Client: My target is a bacterial YolD-like family protein: MERPVLSEEQFAEFEFVISSAVSEDMPLFFELYDDGFIREVSGRVVYVDHLRKEFRVKDNRGDTNFVKFADILNVKNAPSG

My starting antibody Fv is: VH: QVQLQESGPGLVAPSQSLSITCTVSGFSLTSYVVNWVRQPPGKGLEWLGMIFDDGSTDYNSALKSRLSISKDNSKSQVFLKMNSLHTDDTARYYCARLLLIFLRYWGQGTTVTVSS VL: DIVLTQSPASLSASVGETVTITCRASGNIDNVLAWYQQKQGKSPQLLVYYAKILLDGVPSRFSGSGSGTQYSLKINSLQPDDFGSYYCQHEYSNTITFGGGTKLEIK

The two are predicted to dock like this:
Amino acid sequence: MERPVLSEEQFAEFEFVISSAVSEDMPLFFELYDDGFIREVSGRVVYVDHLRKEFRVKDNRGDTNFVKFADILNVKNAPSG
Amino acid sequence: QVQLQESGPGLVAPSQSLSITCTVSGFSLTSYVVNWVRQPPGKGLEWLGMIFDDGSTDYNSALKSRLSISKDNSKSQVFLKMNSLHTDDTARYYCARLLLIFLRYWGQGTTVTVSS
Amino acid sequence: DIVLTQSPASLSASVGETVTITCRASGNIDNVLAWYQQKQGKSPQLLVYYAKILLDGVPSRFSGSGSGTQYSLKINSLQPDDFGSYYCQHEYSNTITFGGGTKLEIK
Repeated sequence: MERPVLSEEQFAEFEFVISSAVSEDMPLFFELYDDGFIREVSGRVVYVDHLRKEFRVKDNRGDTNFVKFADILNVKNAPSG
Repeated sequence: QVQLQESGPGLVAPSQSLSITCTVSGFSLTSYVVNWVRQPPGKGLEWLGMIFDDGSTDYNSALKSRLSISKDNSKSQVFLKMNSLHTDDTARYYCARLLLIFLRYWGQGTTVTVSS
Repeated sequence: DIVLTQSPASLSASVGETVTITCRASGNIDNVLAWYQQKQGKSPQLLVYYAKILLDGVPSRFSGSGSGTQYSLKINSLQPDDFGSYYCQHEYSNTITFGGGTKLEIK
């Protein structure tokens, strides 16, 4: 698949979901563009780097994932467990 | 419940080193970023540095040559070390946990007085 | 590096008044700004993040506003519990910067 271009409205929705989840210390589910494919990451946002435009996300395995703003296709609250 | 608690020496002589321990509970140090902030008496807040979930660190550039932040994930402890103390280093020292880039949870702080 | 300049440095006000505290950044910070309240003898507490979003549990009489380089915290109808010091904060390149603070005292 080609890299989709997200609207400003979609980014605003993502920012709201992320901010709300971080405020409540809740995990998130990300769908990411990865070289023509969709990759999934589930975890907690531990930091945001506004210079590099990426989130630091700690997943359920304990691994750190660097999630680029531009790669986010969708984000929502992750189910518990 | 997220809690942080600082423990330090109270009184330290000039030119010596400062060591403060932040003991955390309610979260894992392998999943969150912890910061150190100080406040001299009657003055504002000064950020000292942070230690990331993976153990990497960043420091206030003005103090970097004198600072070291480390942690022991298994003991839930974060450590601040500052060398070559001066009376201007007298302050209340806080540890705090990030939520994104914002300091959501703070310890009570511990006062360190640098005096001969 | 970004410098945050708060004004006024100190302010006296009465219960029931409305006050505004400002934070000016030396360059555009794109709403990457937080406000903290610190009551005397206590640790700072986060009030507002991303310039305008209130942390859950913060009274609605607090509001944040601004854009670019100019930001404000407004407190409507001051309560006795609102007196203390207020700090703005920015983050860039893994570096956290605080404003110099504004001390809000009872008149």

How does it sit?

Consultant: The structures and every shift in binding come from computation, not measurement. Numbering runs sequentially along each chain, and residues without a VH or VL label are the target's.

VH L98, VH I101 and VH F52 gather around Y47, which hydrogen-bonds to VL E91 and VL N94. VH L99 and VH L100 cover V22 on a helix. VH D53 and VH D54 pair with R56 on a strand, while VL meets the loop at H50 and L51.

Client: What does the replacement VL S93→D do?

Consultant: This CDR-L3 serine only grazes L51. Aspartate is predicted to be helpful and enters the parent sequence. It rests against L51 and forms a salt bridge with R52, the likely source of the gain.

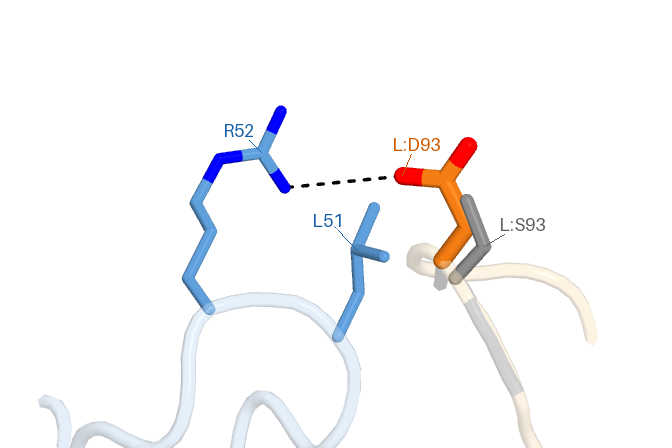
VL S93→D beside L51 and R52, with the old side chain gray, the new one orange and target residues blue. In every panel, a dashed line is a polar contact in that particular model; the text follows the consensus of the predictions, so the two can differ.

Client: And VH F52→R + VH D54→G + VL D93→P?

Consultant: In CDR-H2, the phenylalanine lies against Y47 and R56 and the aspartate pairs with R56; VL D93 pairs with R52. The modelled interface deteriorates sharply, leaving no reliable pose. Removing both acids while adding positive charge near R56 probably spoils the charge match.

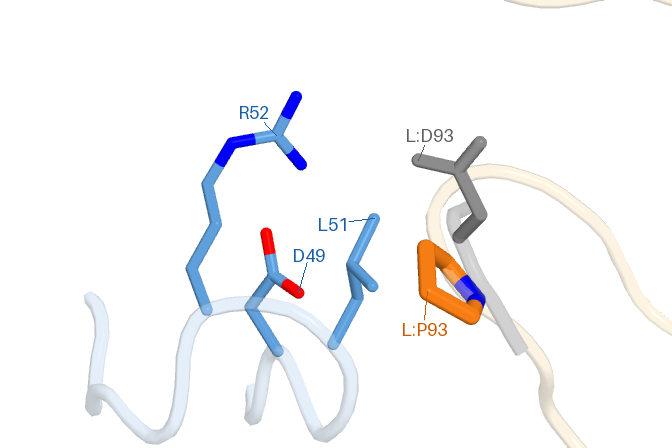
VL D93→P, overlaid on the parent's pose, near D49, L51 and R52.

Client: What about VH F52→W alone?

Consultant: The phenylalanine contacts Y47 and R56. Enlarging it is predicted to be very harmful. No dependable placement emerges; perhaps tryptophan cannot fit among its present neighbours.

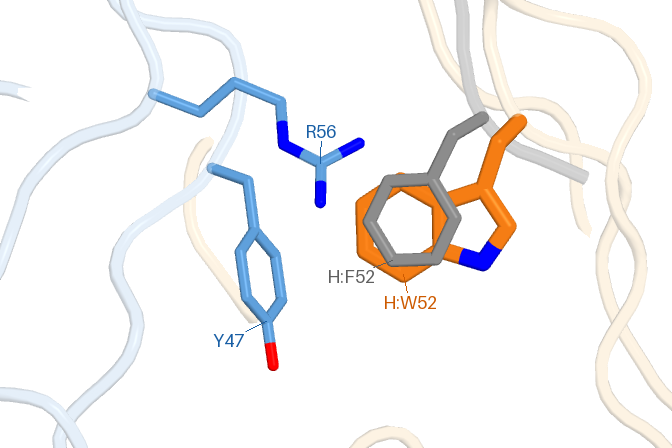
VH F52→W beside Y47 and R56.

Client: How does VH I101→W + VL D93→N fare?

Consultant: The CDR-H3 isoleucine nestles against Y47, V48 and H50, and the aspartate meets L51 and R52. This candidate is expected to be a much weaker binder. Its pose is uncertain, but crowding and a lost salt bridge are plausible causes.

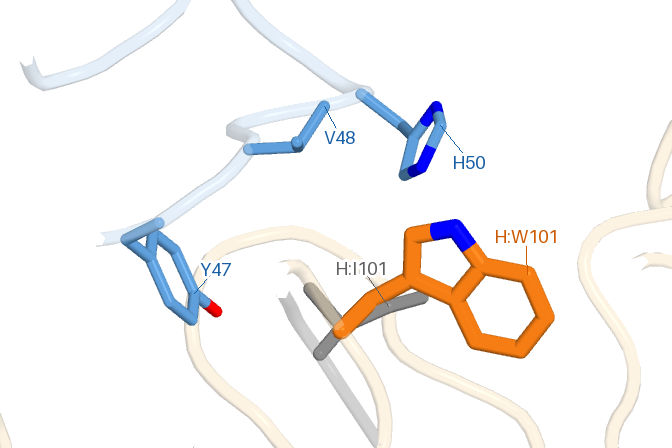
VH I101→W, overlaid on the parent's pose, near Y47, V48 and H50.

Client: And VH L99→T?

Consultant: This CDR-H3 leucine covers V22 and S23. With threonine, the modelled interaction gets far weaker, and the antibody has no clear placement. A short, polar side chain probably covers that helix poorly.

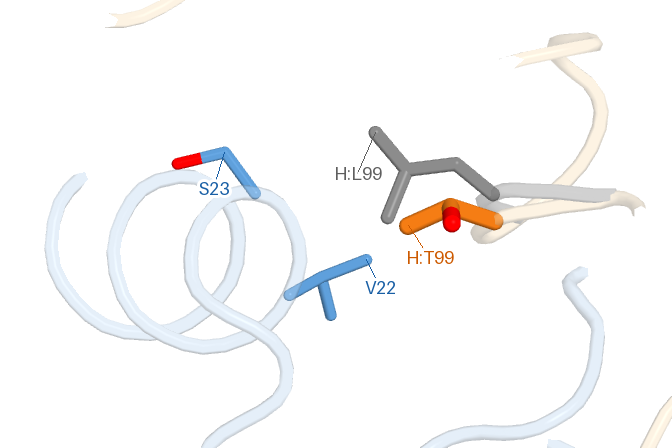
VH L99→T beside V22 and S23.

Client: What happens with VH F52→W + VH I101→V + VL N94→H?

Consultant: All the outgoing residues touch Y47; the phenylalanine also meets R56, and the isoleucine V48 and H50. The modelled interface improves greatly, making this the parent sequence.

The new residues keep that packing, though VL H94 lacks the hydrogen bond to Y47. D25 trades its hydrogen bond with VH Y32 for a salt bridge with VH R97, and VH M50 leaves Y47. Since tryptophan alone is predicted to be harmful, context matters. The smaller valine may make room, but no single replacement can take the credit.

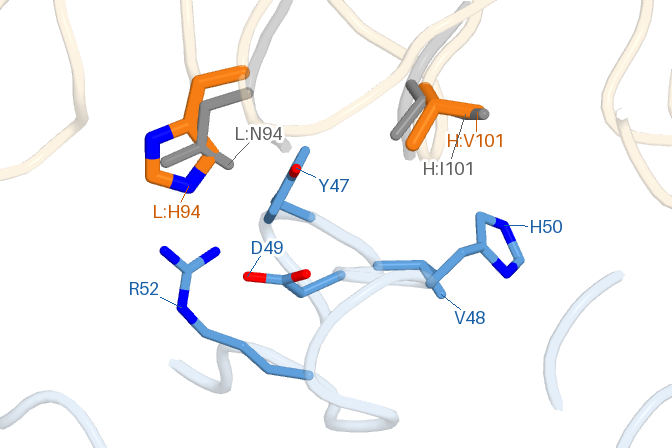
VH I101→V + VL N94→H near Y47, V48, D49, H50 and R52.

Client: What about VH L99→P + VH L100→E + VH Y105→F?

Consultant: The leucines cover V22, S23 and V48, while the tyrosine brushes D25. The combination is predicted to diminish binding severely, with no trustworthy pose. Proline may distort CDR-H3, and glutamate would bring charge into a greasy patch.

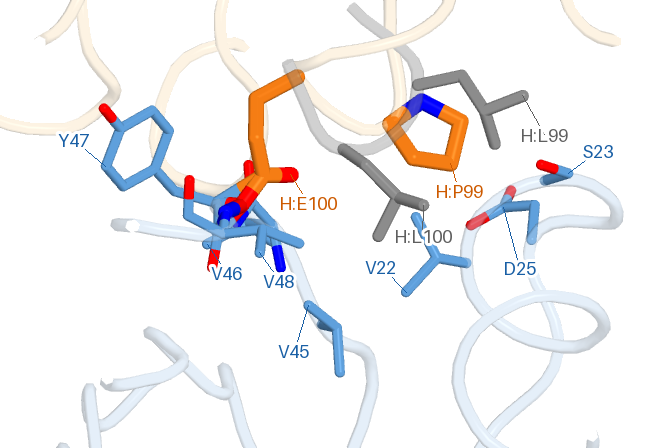
VH L99→P + VH L100→E near V22, S23, D25 and V45 through V48.

Client: And VH V33→I + VH L99→G + VL Y50→E?

Consultant: The valine skims V46, the leucine covers V22 and S23, and the tyrosine leans on H50 and hydrogen-bonds to it. A far weaker binder is expected. The pose is unresolved, but stripping cover from both the helix and H50 could explain it.

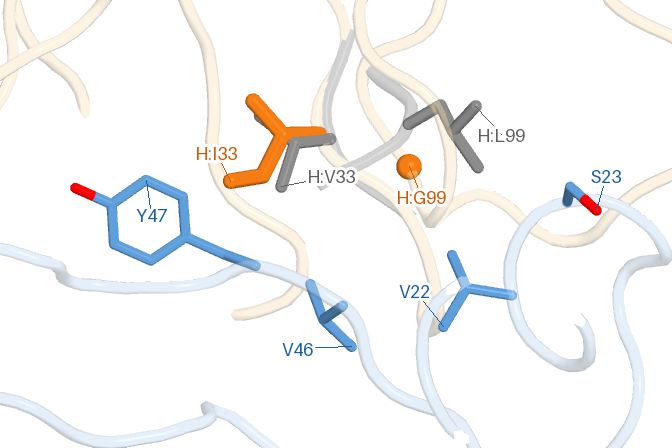
VH V33→I + VH L99→G, overlaid on the parent's pose, near V22, S23, V46 and Y47.

Client: What does VH D53→T + VH D54→L do?

Consultant: Both aspartates pair with R56, and VH D53 also pairs with K58 and touches V46. The modelled interaction gets much weaker, without a convincing pose. This basic patch probably needs acidic partners.

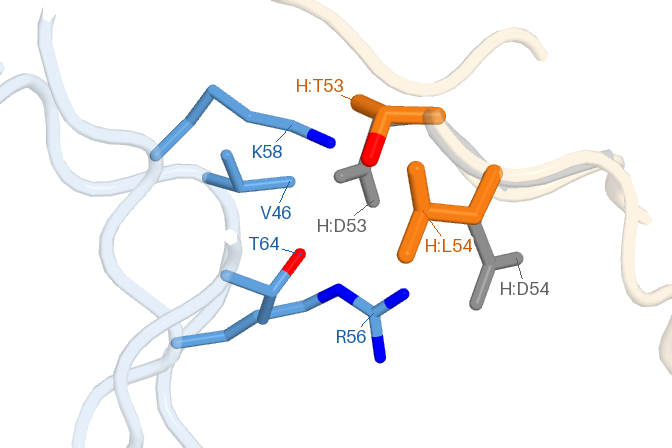
VH D53→T + VH D54→L, overlaid on the parent's pose, near V46, R56, K58 and T64.

Client: How about VH V101→L?

Consultant: Valine fits against Y47, V48 and H50. Leucine is predicted to be very harmful. It keeps Y47 and V48 but loses H50, and VL V32 and VL Y50 also stop packing there, although VH Y32 regains D25. The site seems to prefer branching close to the backbone, as in valine or isoleucine.

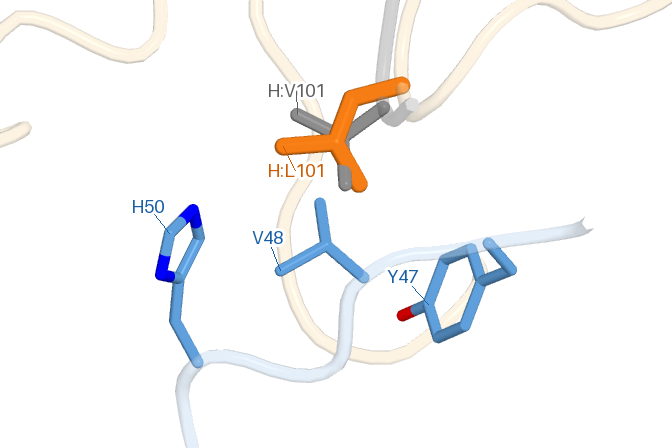
VH V101→L beside Y47, V48 and H50.

Client: And VH D54→S + VH L99→D?

Consultant: The aspartate pairs with R56; the leucine covers V22 and S23. Here the modelled interface deteriorates badly. VH S54 makes no lasting contact, VH D99 merely grazes V22 and V46, and VH D53 also loses its bridge to R56. New contacts, including a backbone hydrogen bond between VH L100 and V46, apparently cannot compensate.

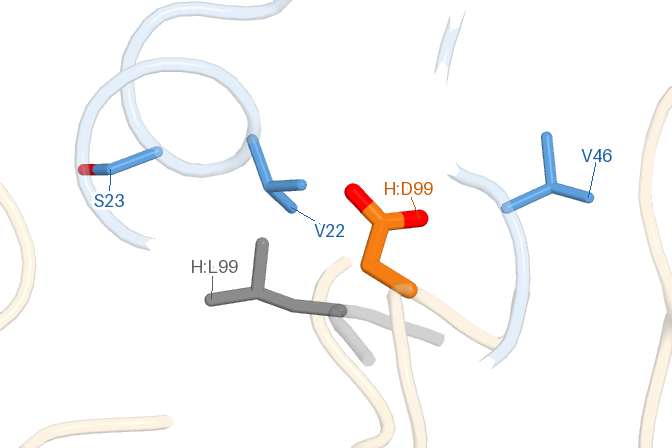
VH L99→D near V22, S23 and V46.

Client: What of VH L98→I + VL N31→G + VL Y92→H?

Consultant: The leucine presses on Y47, the asparagine has no stable contact, and the tyrosine now just brushes L51. This set is predicted to diminish binding. The replaced VL positions engage as little as before, while VH I98 only skims V46 and Y47, and VL D56 approaches the similarly charged E24. Looser packing and repulsion may both contribute.

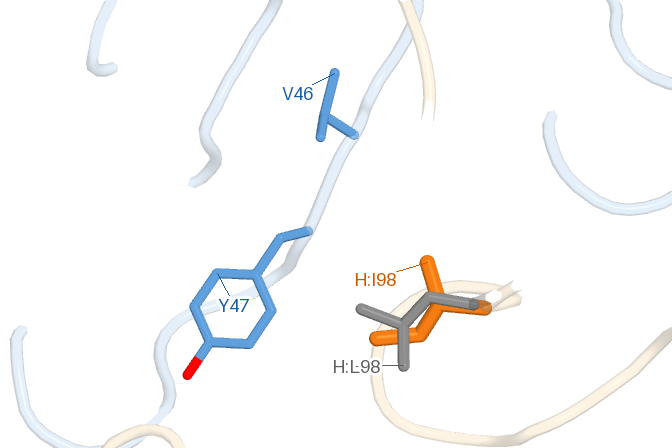
VH L98→I beside V46 and Y47.

Client: And VH S31→D + VH L99→F?

Consultant: The CDR-H1 serine grazes V46 and K58; the leucine covers V22 and S23. The pair is predicted to boost binding and joins the parent sequence. VH D31 stays peripheral, VH F99 keeps the helix contacts, and VH R104 gains hydrogen bonds to S23. Those bonds and a broader nonpolar face may outweigh VL D56 nearing E24 and VH D53 no longer packing against K58.

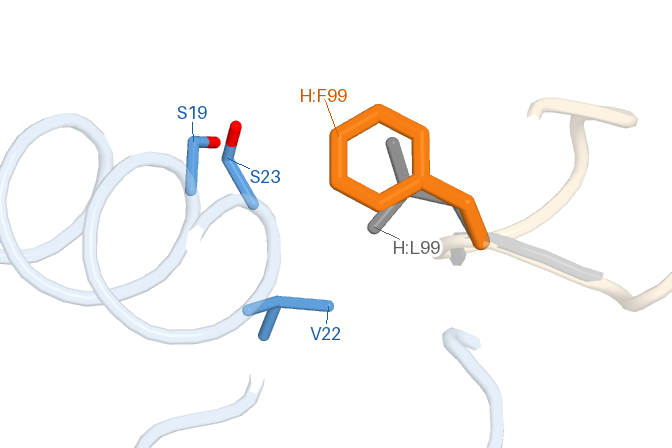
VH L99→F near S19, V22 and S23.

Client: How does VH R104→L + VL V32→I + VL I53→R fare?

Consultant: The arginine hydrogen-bonds to S23, the valine touches H50, and the CDR-L2 isoleucine has no regular target partner. The modelled interaction gets stronger, so the parent sequence takes all three. VH L104 gives up those bonds, VL I32 keeps H50, and VL R53 brushes E15, F16 and S19. VH Y32 now lies against R44 and hydrogen-bonds to it and D25. That may help, as may positive charge near E15, but the contributions cannot be separated.

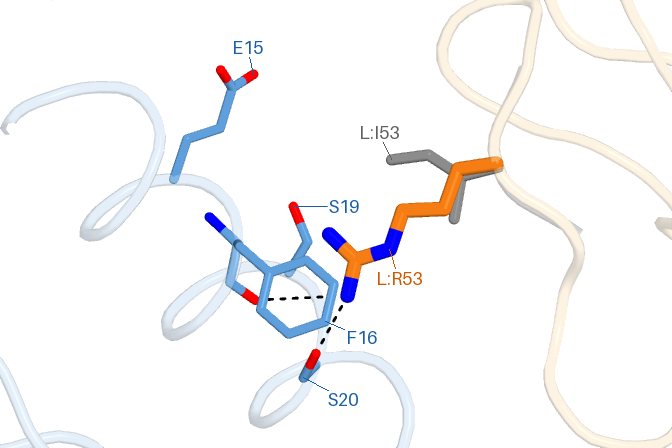
VL I53→R near E15, F16, S19 and S20.

Client: What about VH F99→W?

Consultant: Phenylalanine lies over V22 and S23. The tryptophan candidate is expected to be a weaker binder. It keeps both contacts and adds a hydrogen bond to the V22 backbone, but VH Y32 loses its packing against R44, and VH L100 against S19. The larger ring may displace its neighbours.

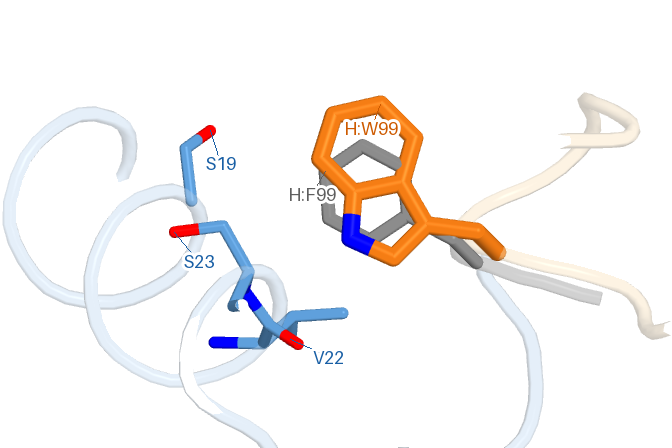
VH F99→W near S19, V22 and S23.

Client: And VH Y32→R + VH L100→F?

Consultant: The tyrosine hydrogen-bonds to D25 and R44; the leucine touches S19, V22 and V48. Together these replacements are predicted to be harmful. VH R32 pairs with D25 but sits against the positive R44, while VH F100 keeps the leucine's contacts and VH V101 loses V48. Repulsion, crowding or both could be responsible.

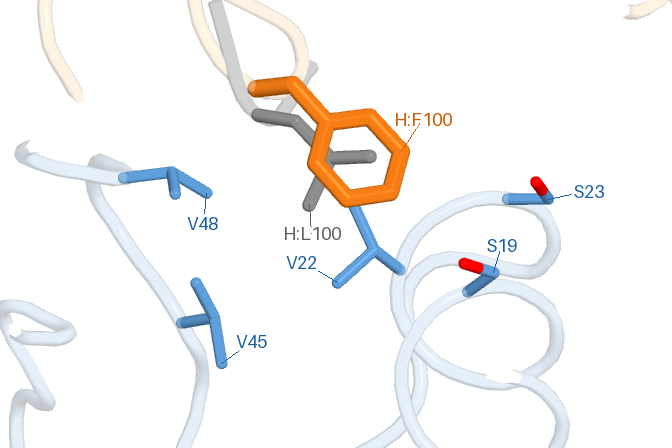
VH L100→F near S19, V22, S23, V45 and V48.

Client: Which design comes out best?

Consultant: It combines VH S31→D + VH F52→W + VH L99→F + VH I101→V + VH R104→L + VL V32→I + VL I53→R + VL S93→D + VL N94→H, and is expected to be a much stronger binder than the start.

Its sequence is: VH: QVQLQESGPGLVAPSQSLSITCTVSGFSLTDYVVNWVRQPPGKGLEWLGMIWDDGSTDYNSALKSRLSISKDNSKSQVFLKMNSLHTDDTARYYCARLFLVFLLYWGQGTTVTVSS VL: DIVLTQSPASLSASVGETVTITCRASGNIDNILAWYQQKQGKSPQLLVYYAKRLLDGVPSRFSGSGSGTQYSLKINSLQPDDFGSYYCQHEYDHTITFGGGTKLEIK

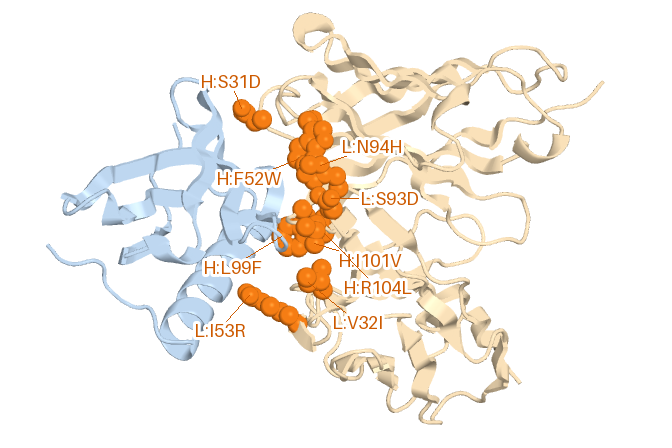
The whole final complex, with the target pale blue, the binder pale orange and side chains that differ from the start as orange spheres.

Client: What does this target want from a binder?

Consultant: The predictions favor snug packing around Y47, V48 and H50, with leucine at VH 98, compact valine at VH 101, and aromatics at VH 52 and VL 50. Tryptophan at VH 52 is favored only alongside VH V101 and VL H94. The helix at V22 suits nonpolar cover, with phenylalanine or leucine at VH 99 and leucine at VH 100.

Around this core, they favor acids at VH 53, VH 54 and VL 93 facing R56, K58 and R52, with VH Y32 and VH R97 meeting D25. They disfavor removing those acids, small or polar residues at VH 99, leucine at VH 101, and tryptophan at VH 99, even though it brings an extra hydrogen bond.